User: What surface does this minibinder cover on its target, an LTXXQ motif family protein from Paraburkholderia?

Target sequence: MKSVLALTVLALATNVGAQTPAASPASAASPNVASGTVGAKPAARDSHVEARISELHSELKITADQETQWAKVADSMRDNARTMHDLFEARHSGMASETAVENLKSWGDIAQAHADGNKTLLAAFQPLYDSMPDAQKKIADQVFRRPETHRPAHKPSKKK

Starting binder: SLADMAAKFLKLVKPNQDEVQVLADLAVEKGIKEELLKIIKKHIEYADKTGNYSFKRKLEAFYEKVKNN

Modelled complex:
């Protein structure tokens, strides 16, 4: 009869922590043996993930001693982005023919991957955080506490 | 549609910025960026009419990310 679109949801704090590892220009991230299959992967998508990784690296003030742990955080962010992309794309391509059971499963899988991605990121981030000096921990706490408006536009313009 | 899928995801979980970026990238890849922007605006308007401020702010952040993509 009528489709009910229940519009209930929440966008949590933008989970800045999920964004980024690897951009460490310090290179740790280039275990080069990359078997250089040079394929040009979809560059635009990869560039957004890498930009967020680089931004978080800079915001957290990651040091040379931390780059190995940072690389694990970065890998988690890349894996999470890929997992979510694959689930969204699979659902998009299967929507026209999905059964009710497939629909419920697909949304369950997406919700699970969201939660599992946060857990995986935390597992990688925890040892890095534990190694941080107090000043760096305070910075990290502020970075992760920000909700979706995690920075003023360019500087605190006058607010009314 | 992908737009309806994205709106449901925003309601189902509290997405982080990376997940929102994945949705925005997928919309561009599938050539439906403008359609998605229109649908997000409709959801913003509905959230405003029903007093759902928290969801409205999330939709506005998503709109901006898609628009700037």
């Amino acid at each position: 009869m009528k489709s009910v679109l229940a519009l209930t949801v929440l966008a949590l704090a933008t989970n800045v922590g999920a964004q980024t590892p690897a951009a460490s220009p310090a290179s740790a991230a280039s275990p080069n043996v990359a078997s250089g299959t040079v394929g040009a992967k979809p560059a635009a998508r990869d560039s957004h993930v890498e930009a967020r990784i680089s931004e978080l690296h800079s915001e957290l003030k990651i040091t040379a001693d931390q780059e190995t742990q940072w690389a694990k955080v970065a890998d988690s962010m890349r894996d999470n982005a890929r997992t979510m992309h694959d689930l969204f794309e699979a659902r998009h391509s299967g929507m026209a023919s999905e059964t009710a059971v497939e629909n419920l499963k697909s949304w369950g899988d997406i919700a699970q991957a969201h939660a599992d991605g946060n857990k995986t990121l935390l597992a990688a981030f925890q040892p890095l955080y534990d190694s941080m000096p107090d000043a760096q921990k305070k910075i990290a706490d502020q970075v992760f506490r920000r909700p979706e408006t995690h920075r003023p536009a360019h500087k605190p313009s006058k607010k009314k | 549609s992908l737009a309806d899928m994205a709106a449901k995801f925003l309601k189902l979980v509290k997405p982080n910025q990376d997940e929102v970026q994945v949705l925005a990238d997928l919309a561009v890849e599938k050539g439906i960026k403008e359609e998605l922007l229109k649908i997000i605006k409709k959801h913003i308007e509905y959230a405003d009419k029903t007093g759902n401020y928290s969801f409205k702010r999330k939709l506005e952040a998503f709109y901006e990310k898609v628009k700037n993509n």

Model: It covers a mostly helical surface, with a hydrophobic patch formed by target Met84, Phe88, Trp107 and Ile110 and a polar stretch carrying Arg45, His48 and Arg52. All structures and binding effects here are computed predictions, not measurements. Each mutant is made from and compared with the reference, meaning the best design so far.

User: Binder Lys65, in helix 4, sits near the like charge of target Arg52. Up, down, or flat: binding after Lys65→Ile?

Model: Down, in the prediction. The mutant has no reliable placement on the target, so contacts cannot explain why removing an apparent repulsion fails to help.

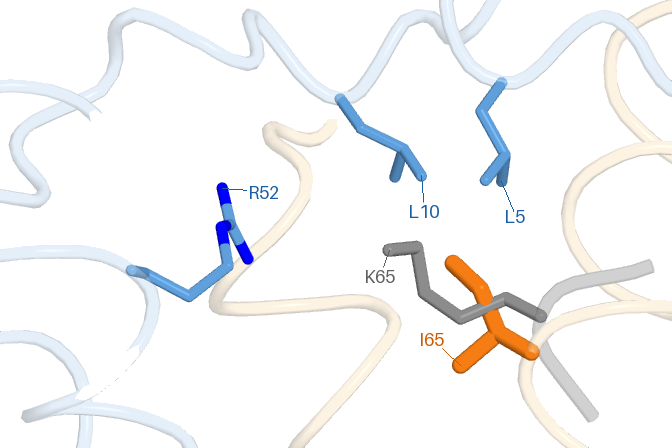
Lys65→Ile, with the old side chain gray, the new one orange, and target Leu5, Leu10 and Arg52 blue. The close-ups each come from a single predicted structure, whose polar contacts are dashed; the text follows the consensus of the predictions, so the two can differ.

User: Binder Lys11, in helix 1, rests against target Thr8. Would Lys11→Tyr hurt how this binder sticks?

Model: Yes, it's predicted to hurt badly. No dependable binding arrangement emerges. A rigid aromatic ring may be a poor substitute for a flexible, charged chain here.

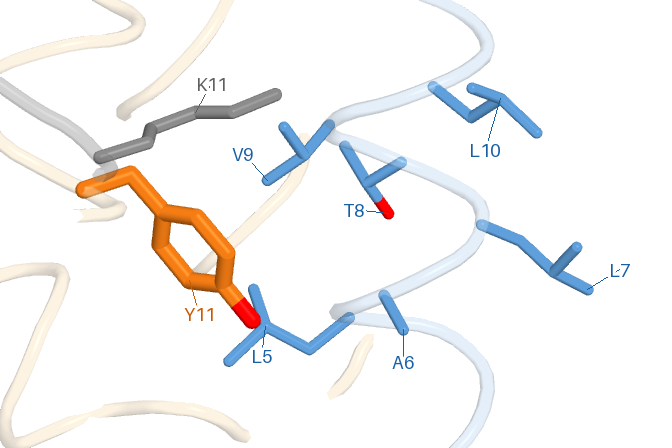
Lys11→Tyr beside target residues Leu5 through Leu10.

User: Binder Pro15, in a loop, grazes target His114. In what direction, if any, would Pro15→Ala move binding?

Model: Sharply downward, as modelled, and the binder's position becomes uncertain. Proline restricts the backbone, so it may shape the turn between the first two helices.

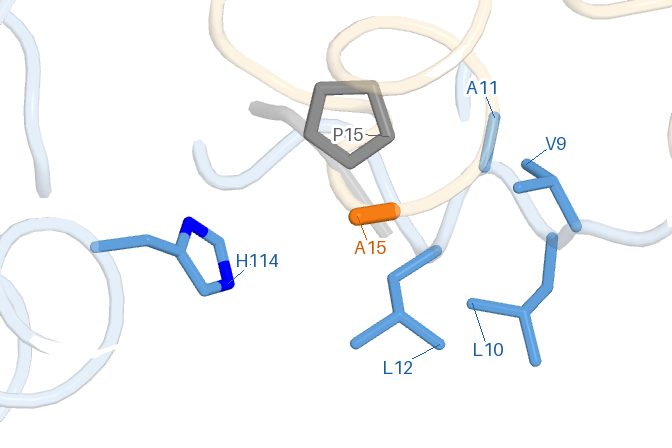
Pro15→Ala overlaid on the reference pose, with target Val9, Leu10 and His114.

User: Binder Lys8, in helix 1, lies against target Trp107. Is binding up, down, or flat after Lys8→Glu?

Model: Predicted binding is down, with no convincing fit to the target. A shorter, negative side chain may suit the face of a tryptophan ring less well than lysine does.

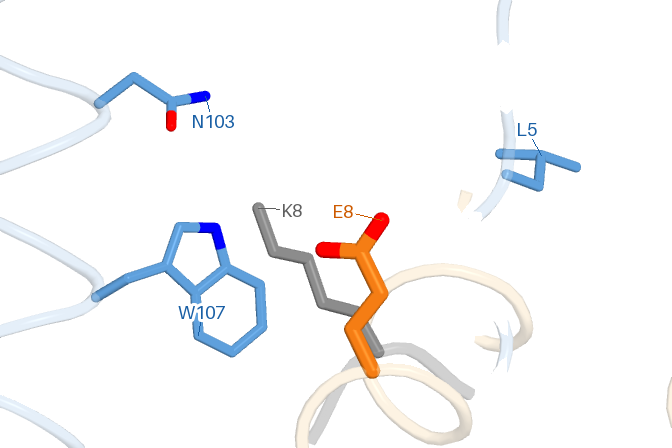
Lys8→Glu overlaid on the reference pose, with target Leu5, Asn103 and Trp107.

User: Binder His43, in helix 3, only brushes target Leu7. Would His43→Tyr hurt binding?

Model: No, it's predicted to help, actually, and this mutant becomes the reference. Tyr43 makes no lasting target contact, but the binder repositions and its Met5 gains contact with target His92. The benefit may be indirect, perhaps through how the larger ring fits among the binder's own helices.

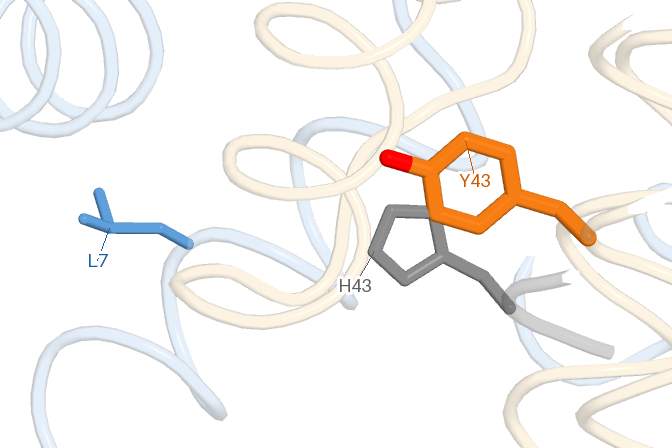
His43→Tyr with target Leu7.

User: Binder Lys14, in a loop, skims target His114. Which way, if any, would Lys14→Ala move binding?

Model: Downward, by the prediction. The binder sits differently, though Ala14 still skims the same histidine. That marginal contact doesn't explain the loss.

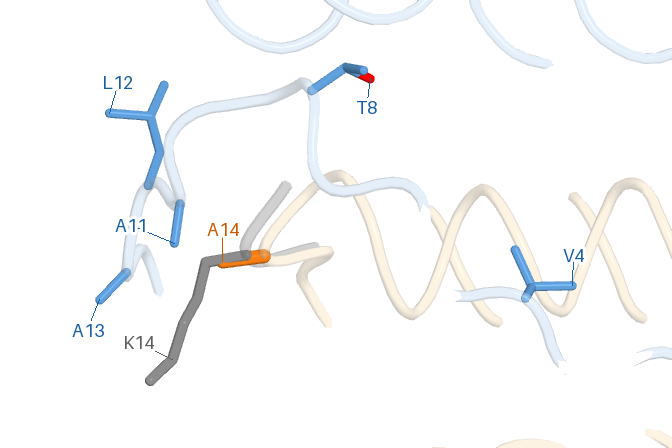
Lys14→Ala with target Val4, Thr8 and Leu12.

User: Binder Gln17, in helix 2, lightly touches target Glu148 and Thr149 in this reference. Up, down, or flat after Gln17→Arg?

Model: Computed binding goes down. Arg17 forms a salt bridge with target Glu55, and the binder moves, bringing its Asp18 against target Arg52 and its Glu19 against target Met84. The added contacts apparently don't make up for replacing the smaller, neutral glutamine.

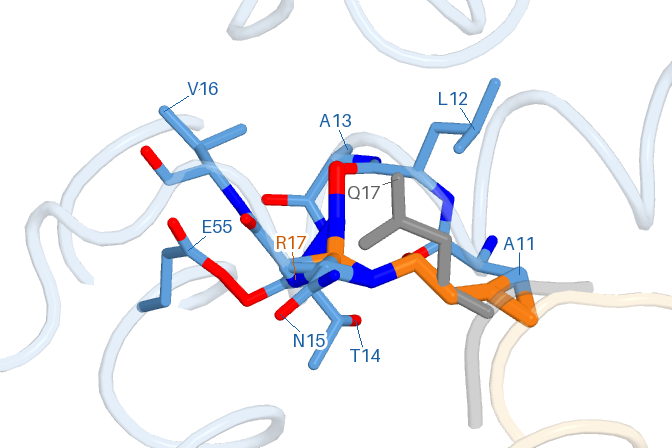
Gln17→Arg with target Glu55 and Ala11 through Val16.

User: Binder Leu12, in helix 1, leans on target Trp107. Would Leu12→Met hurt the binder's hold?

Model: No, it's expected to help, and Met12 joins Tyr43 in the reference. The binder adjusts its position, with Met12 touching both Trp107 and Ala111 of the target. Methionine is longer than leucine and unbranched, which probably lets it reach further along this hydrophobic surface.

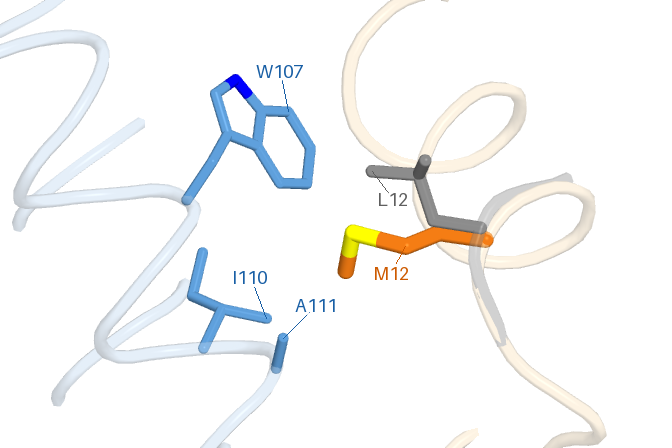
Leu12→Met with target Trp107, Ile110 and Ala111.

User: Binder Gln17 now lies against target Arg52 and hydrogen-bonds to the backbone of target Glu148. In what direction, if any, would Gln17→Arg move binding here?

Model: Steeply downward, in the prediction. Arg17 contacts both residues, hydrogen-bonds through its backbone to Glu148 and again pairs with target Glu55. It also puts a positive charge beside target Arg52, and that repulsion may outweigh the salt bridge.

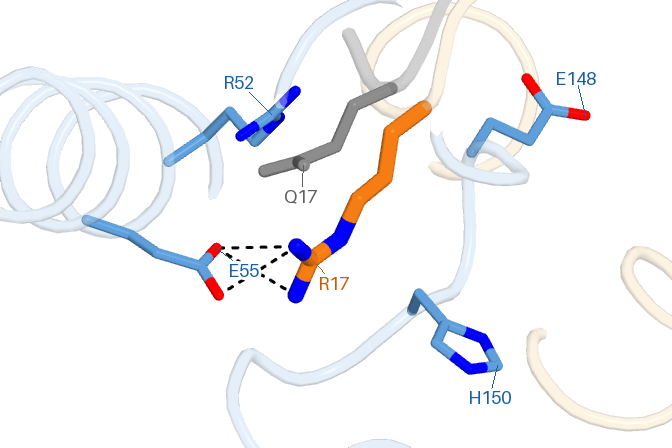
Gln17→Arg with target Arg52, Glu55, Glu148 and His150.

User: Binder Lys11 has no consistent target partner in this reference. Up, down, or flat: binding after Lys11→Tyr?

Model: Far down, as predicted for the starting binder too. Tyr11 meets target Leu10 and the binder is displaced. The ring may favor a poorer arrangement, but the contacts leave the cause unclear.

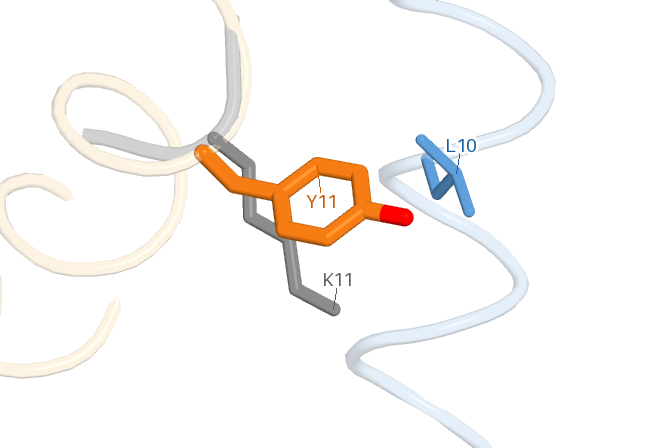
Lys11→Tyr near target Leu10, with the reference binder overlaid on the new pose.

User: Binder Lys8 still lies against target Trp107. Would Lys8→Thr hurt binding?

Model: Yes, it's predicted to hurt, although Thr8 keeps that contact. Threonine lacks lysine's reach and positive charge, and is less comfortable in a helix. Any of these could contribute.

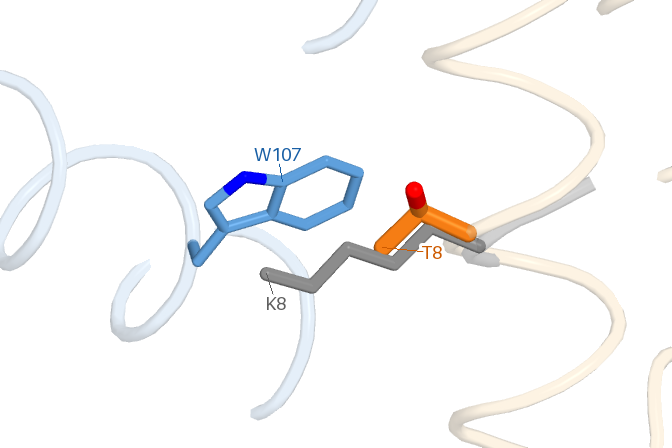
Lys8→Thr with target Trp107.

User: Binder Met12 touches target Trp107 and Ala111. In what direction, if any, would Met12→Val move binding?

Model: Strongly downward, as computed. Val12 holds no persistent contact with the target, and the binder moves. Valine is probably too short, which fits the order at this position: methionine ahead of leucine, and valine unable to reach the tryptophan reliably.

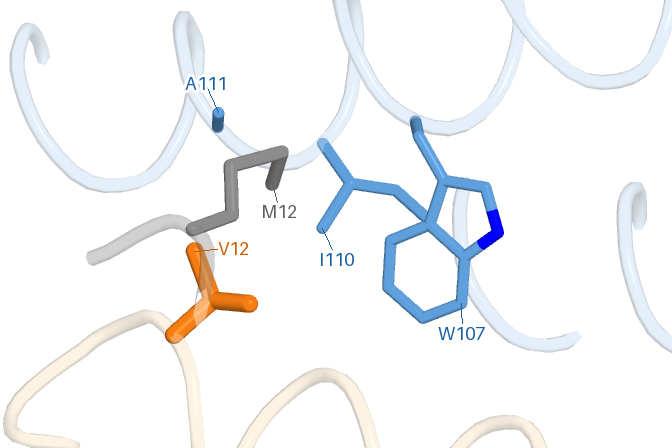
Met12→Val with target Trp107, Ile110 and Ala111.

User: Binder Val28, in helix 2, just grazes target Lys41. Up, down, or flat after Val28→Trp?

Model: Predicted binding is far down, and the complex has no trustworthy arrangement. Tryptophan may be too bulky here, though there are no contacts to confirm that.

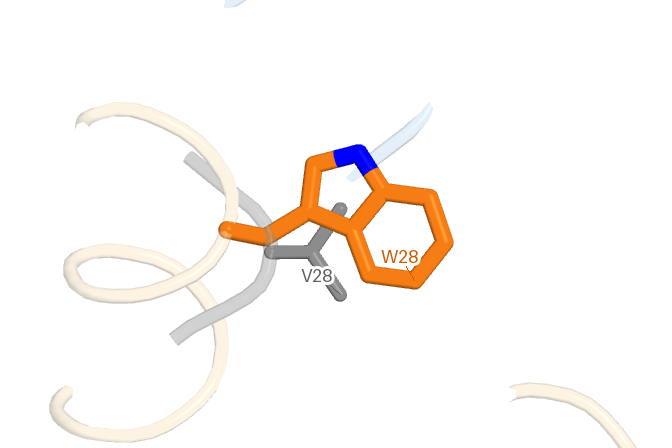
Val28→Trp, with no target residue near enough to draw.

User: Binder Glu29, in helix 2, forms a salt bridge with target Arg45 and a hydrogen bond with target His85. It also rests on target Lys41 and makes a backbone hydrogen bond to it. Would Glu29→Tyr hurt?

Model: Yes, a large loss of binding is predicted, and the binder cannot be placed with confidence. A neutral ring cannot pair with arginine as a carboxylate does, so this polar network probably comes apart.

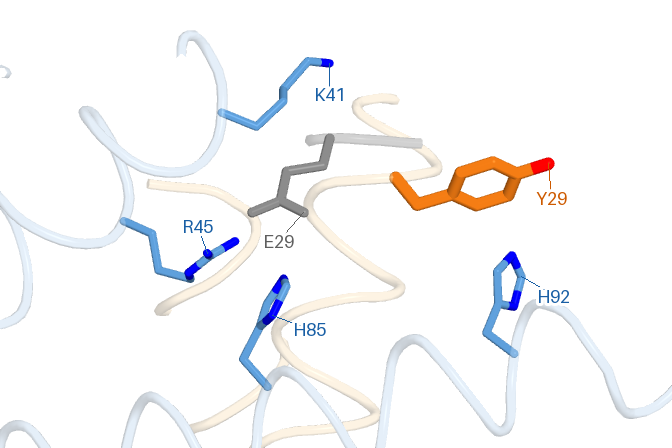
Glu29→Tyr overlaid on the reference pose, with target Lys41, Arg45, His85 and His92.

User: Binder Asn69, at the chain's end, has only a glancing contact with target His48. Which way, if any, would Asn69→Ser move binding?

Model: No direction; predicted binding stays about where it is, and the reference keeps Asn69. Ser69 brushes the same histidine, so one small polar residue seems to serve as well as the other.

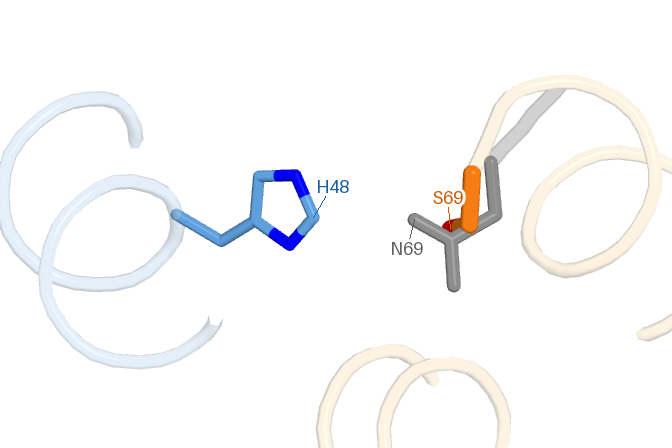
Asn69→Ser with target His48.

User: With binder Lys8 resting on target Trp107, is binding up, down, or flat after Lys8→Met?

Model: Far down, as modelled. Met8 still touches the tryptophan, but the binder changes position. Glutamate, threonine and methionine all remove the positive charge, which suggests that it matters, perhaps through attraction to the aromatic ring.

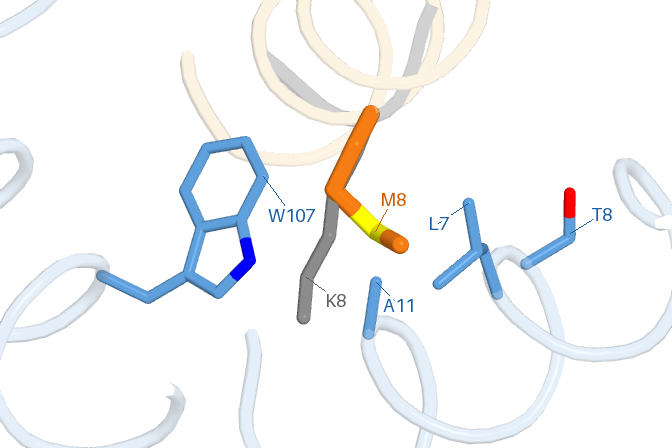
Lys8→Met near target Leu7, Thr8 and Trp107, with the reference binder overlaid on the new pose.

User: Binder Glu29 engages target Lys41, Arg45 and His85. Would Glu29→Lys hurt how the binder sticks?

Model: Yes, it's predicted to hurt a great deal. Lys29 instead forms a salt bridge with target Glu89, the binder moves, and its Asp25 loses contact with target Arg45. As with tyrosine, the likely cost is losing the acid that pairs with Arg45.

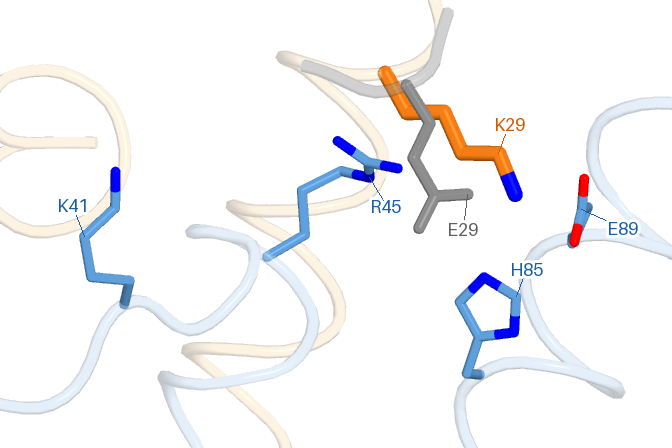
Glu29→Lys with target Lys41, Arg45, His85 and Glu89.

User: Binder Asp25, in helix 2, sits against target Arg45 and His48 and hydrogen-bonds to the histidine. In what direction, if any, would Asp25→Met move binding?

Model: Downward by a wide margin, in the prediction, with no settled placement on the target. Methionine offers neither the negative charge nor the hydrogen bonding of aspartate, so it probably suits this basic, polar stretch poorly.

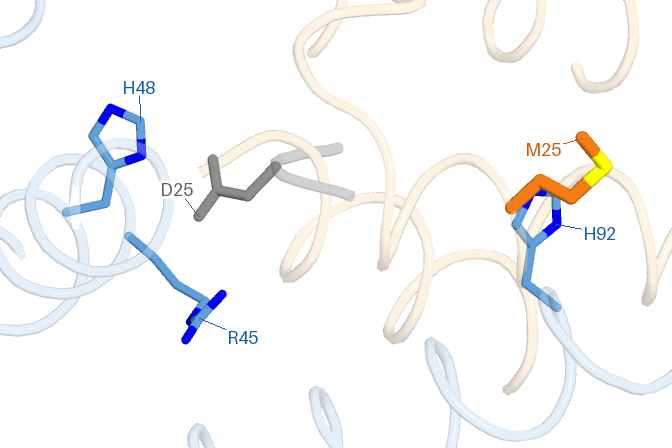
Asp25→Met overlaid on the reference pose, with target Arg45, His48 and His92.

User: Which design is best overall?

Model: The one carrying His43→Tyr and Leu12→Met. Its predicted binding is far better than the starting binder's, and its interface is modelled with confidence.

Final binder: SLADMAAKFLKMVKPNQDEVQVLADLAVEKGIKEELLKIIKKYIEYADKTGNYSFKRKLEAFYEKVKNN

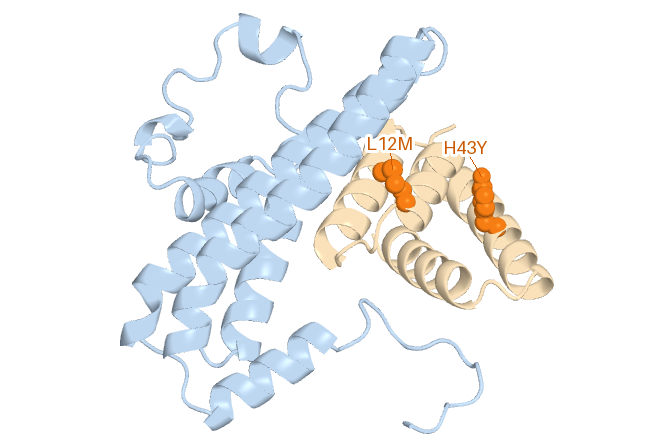
The whole final complex, target pale blue and binder pale orange, with the side chains from Leu12→Met and His43→Tyr as orange spheres.

User: What does this target want from a binder?

Model: The predictions favor hydrophobic side chains over target Met84, Phe88 and Trp107. Binder Met5, Phe9, Val22, Leu23 and Leu26 supply that cover, though no replacement tests them. Beside the tryptophan, binder position 12 does best with long, flexible methionine and position 8 with lysine.

Along the target's basic stretch, they favor acids on binder helix 2: Asp25 against target Arg45 and His48, and Glu29 against target Arg45 and His85. Target Arg52 pairs with binder Asp18, also untested, and neighboring position 17 fares better with glutamine than arginine. Outside the main contacts, the binder is favored with Tyr43 and with Lys11, Lys14, Pro15 and Lys65 retained.

The predictions argue against removing the acids at binder positions 25 and 29, shortening position 12, or placing bulky rings at 11 or 28. A new salt bridge alone is no reason to keep a replacement, since the mutants that gain one here all lose predicted binding.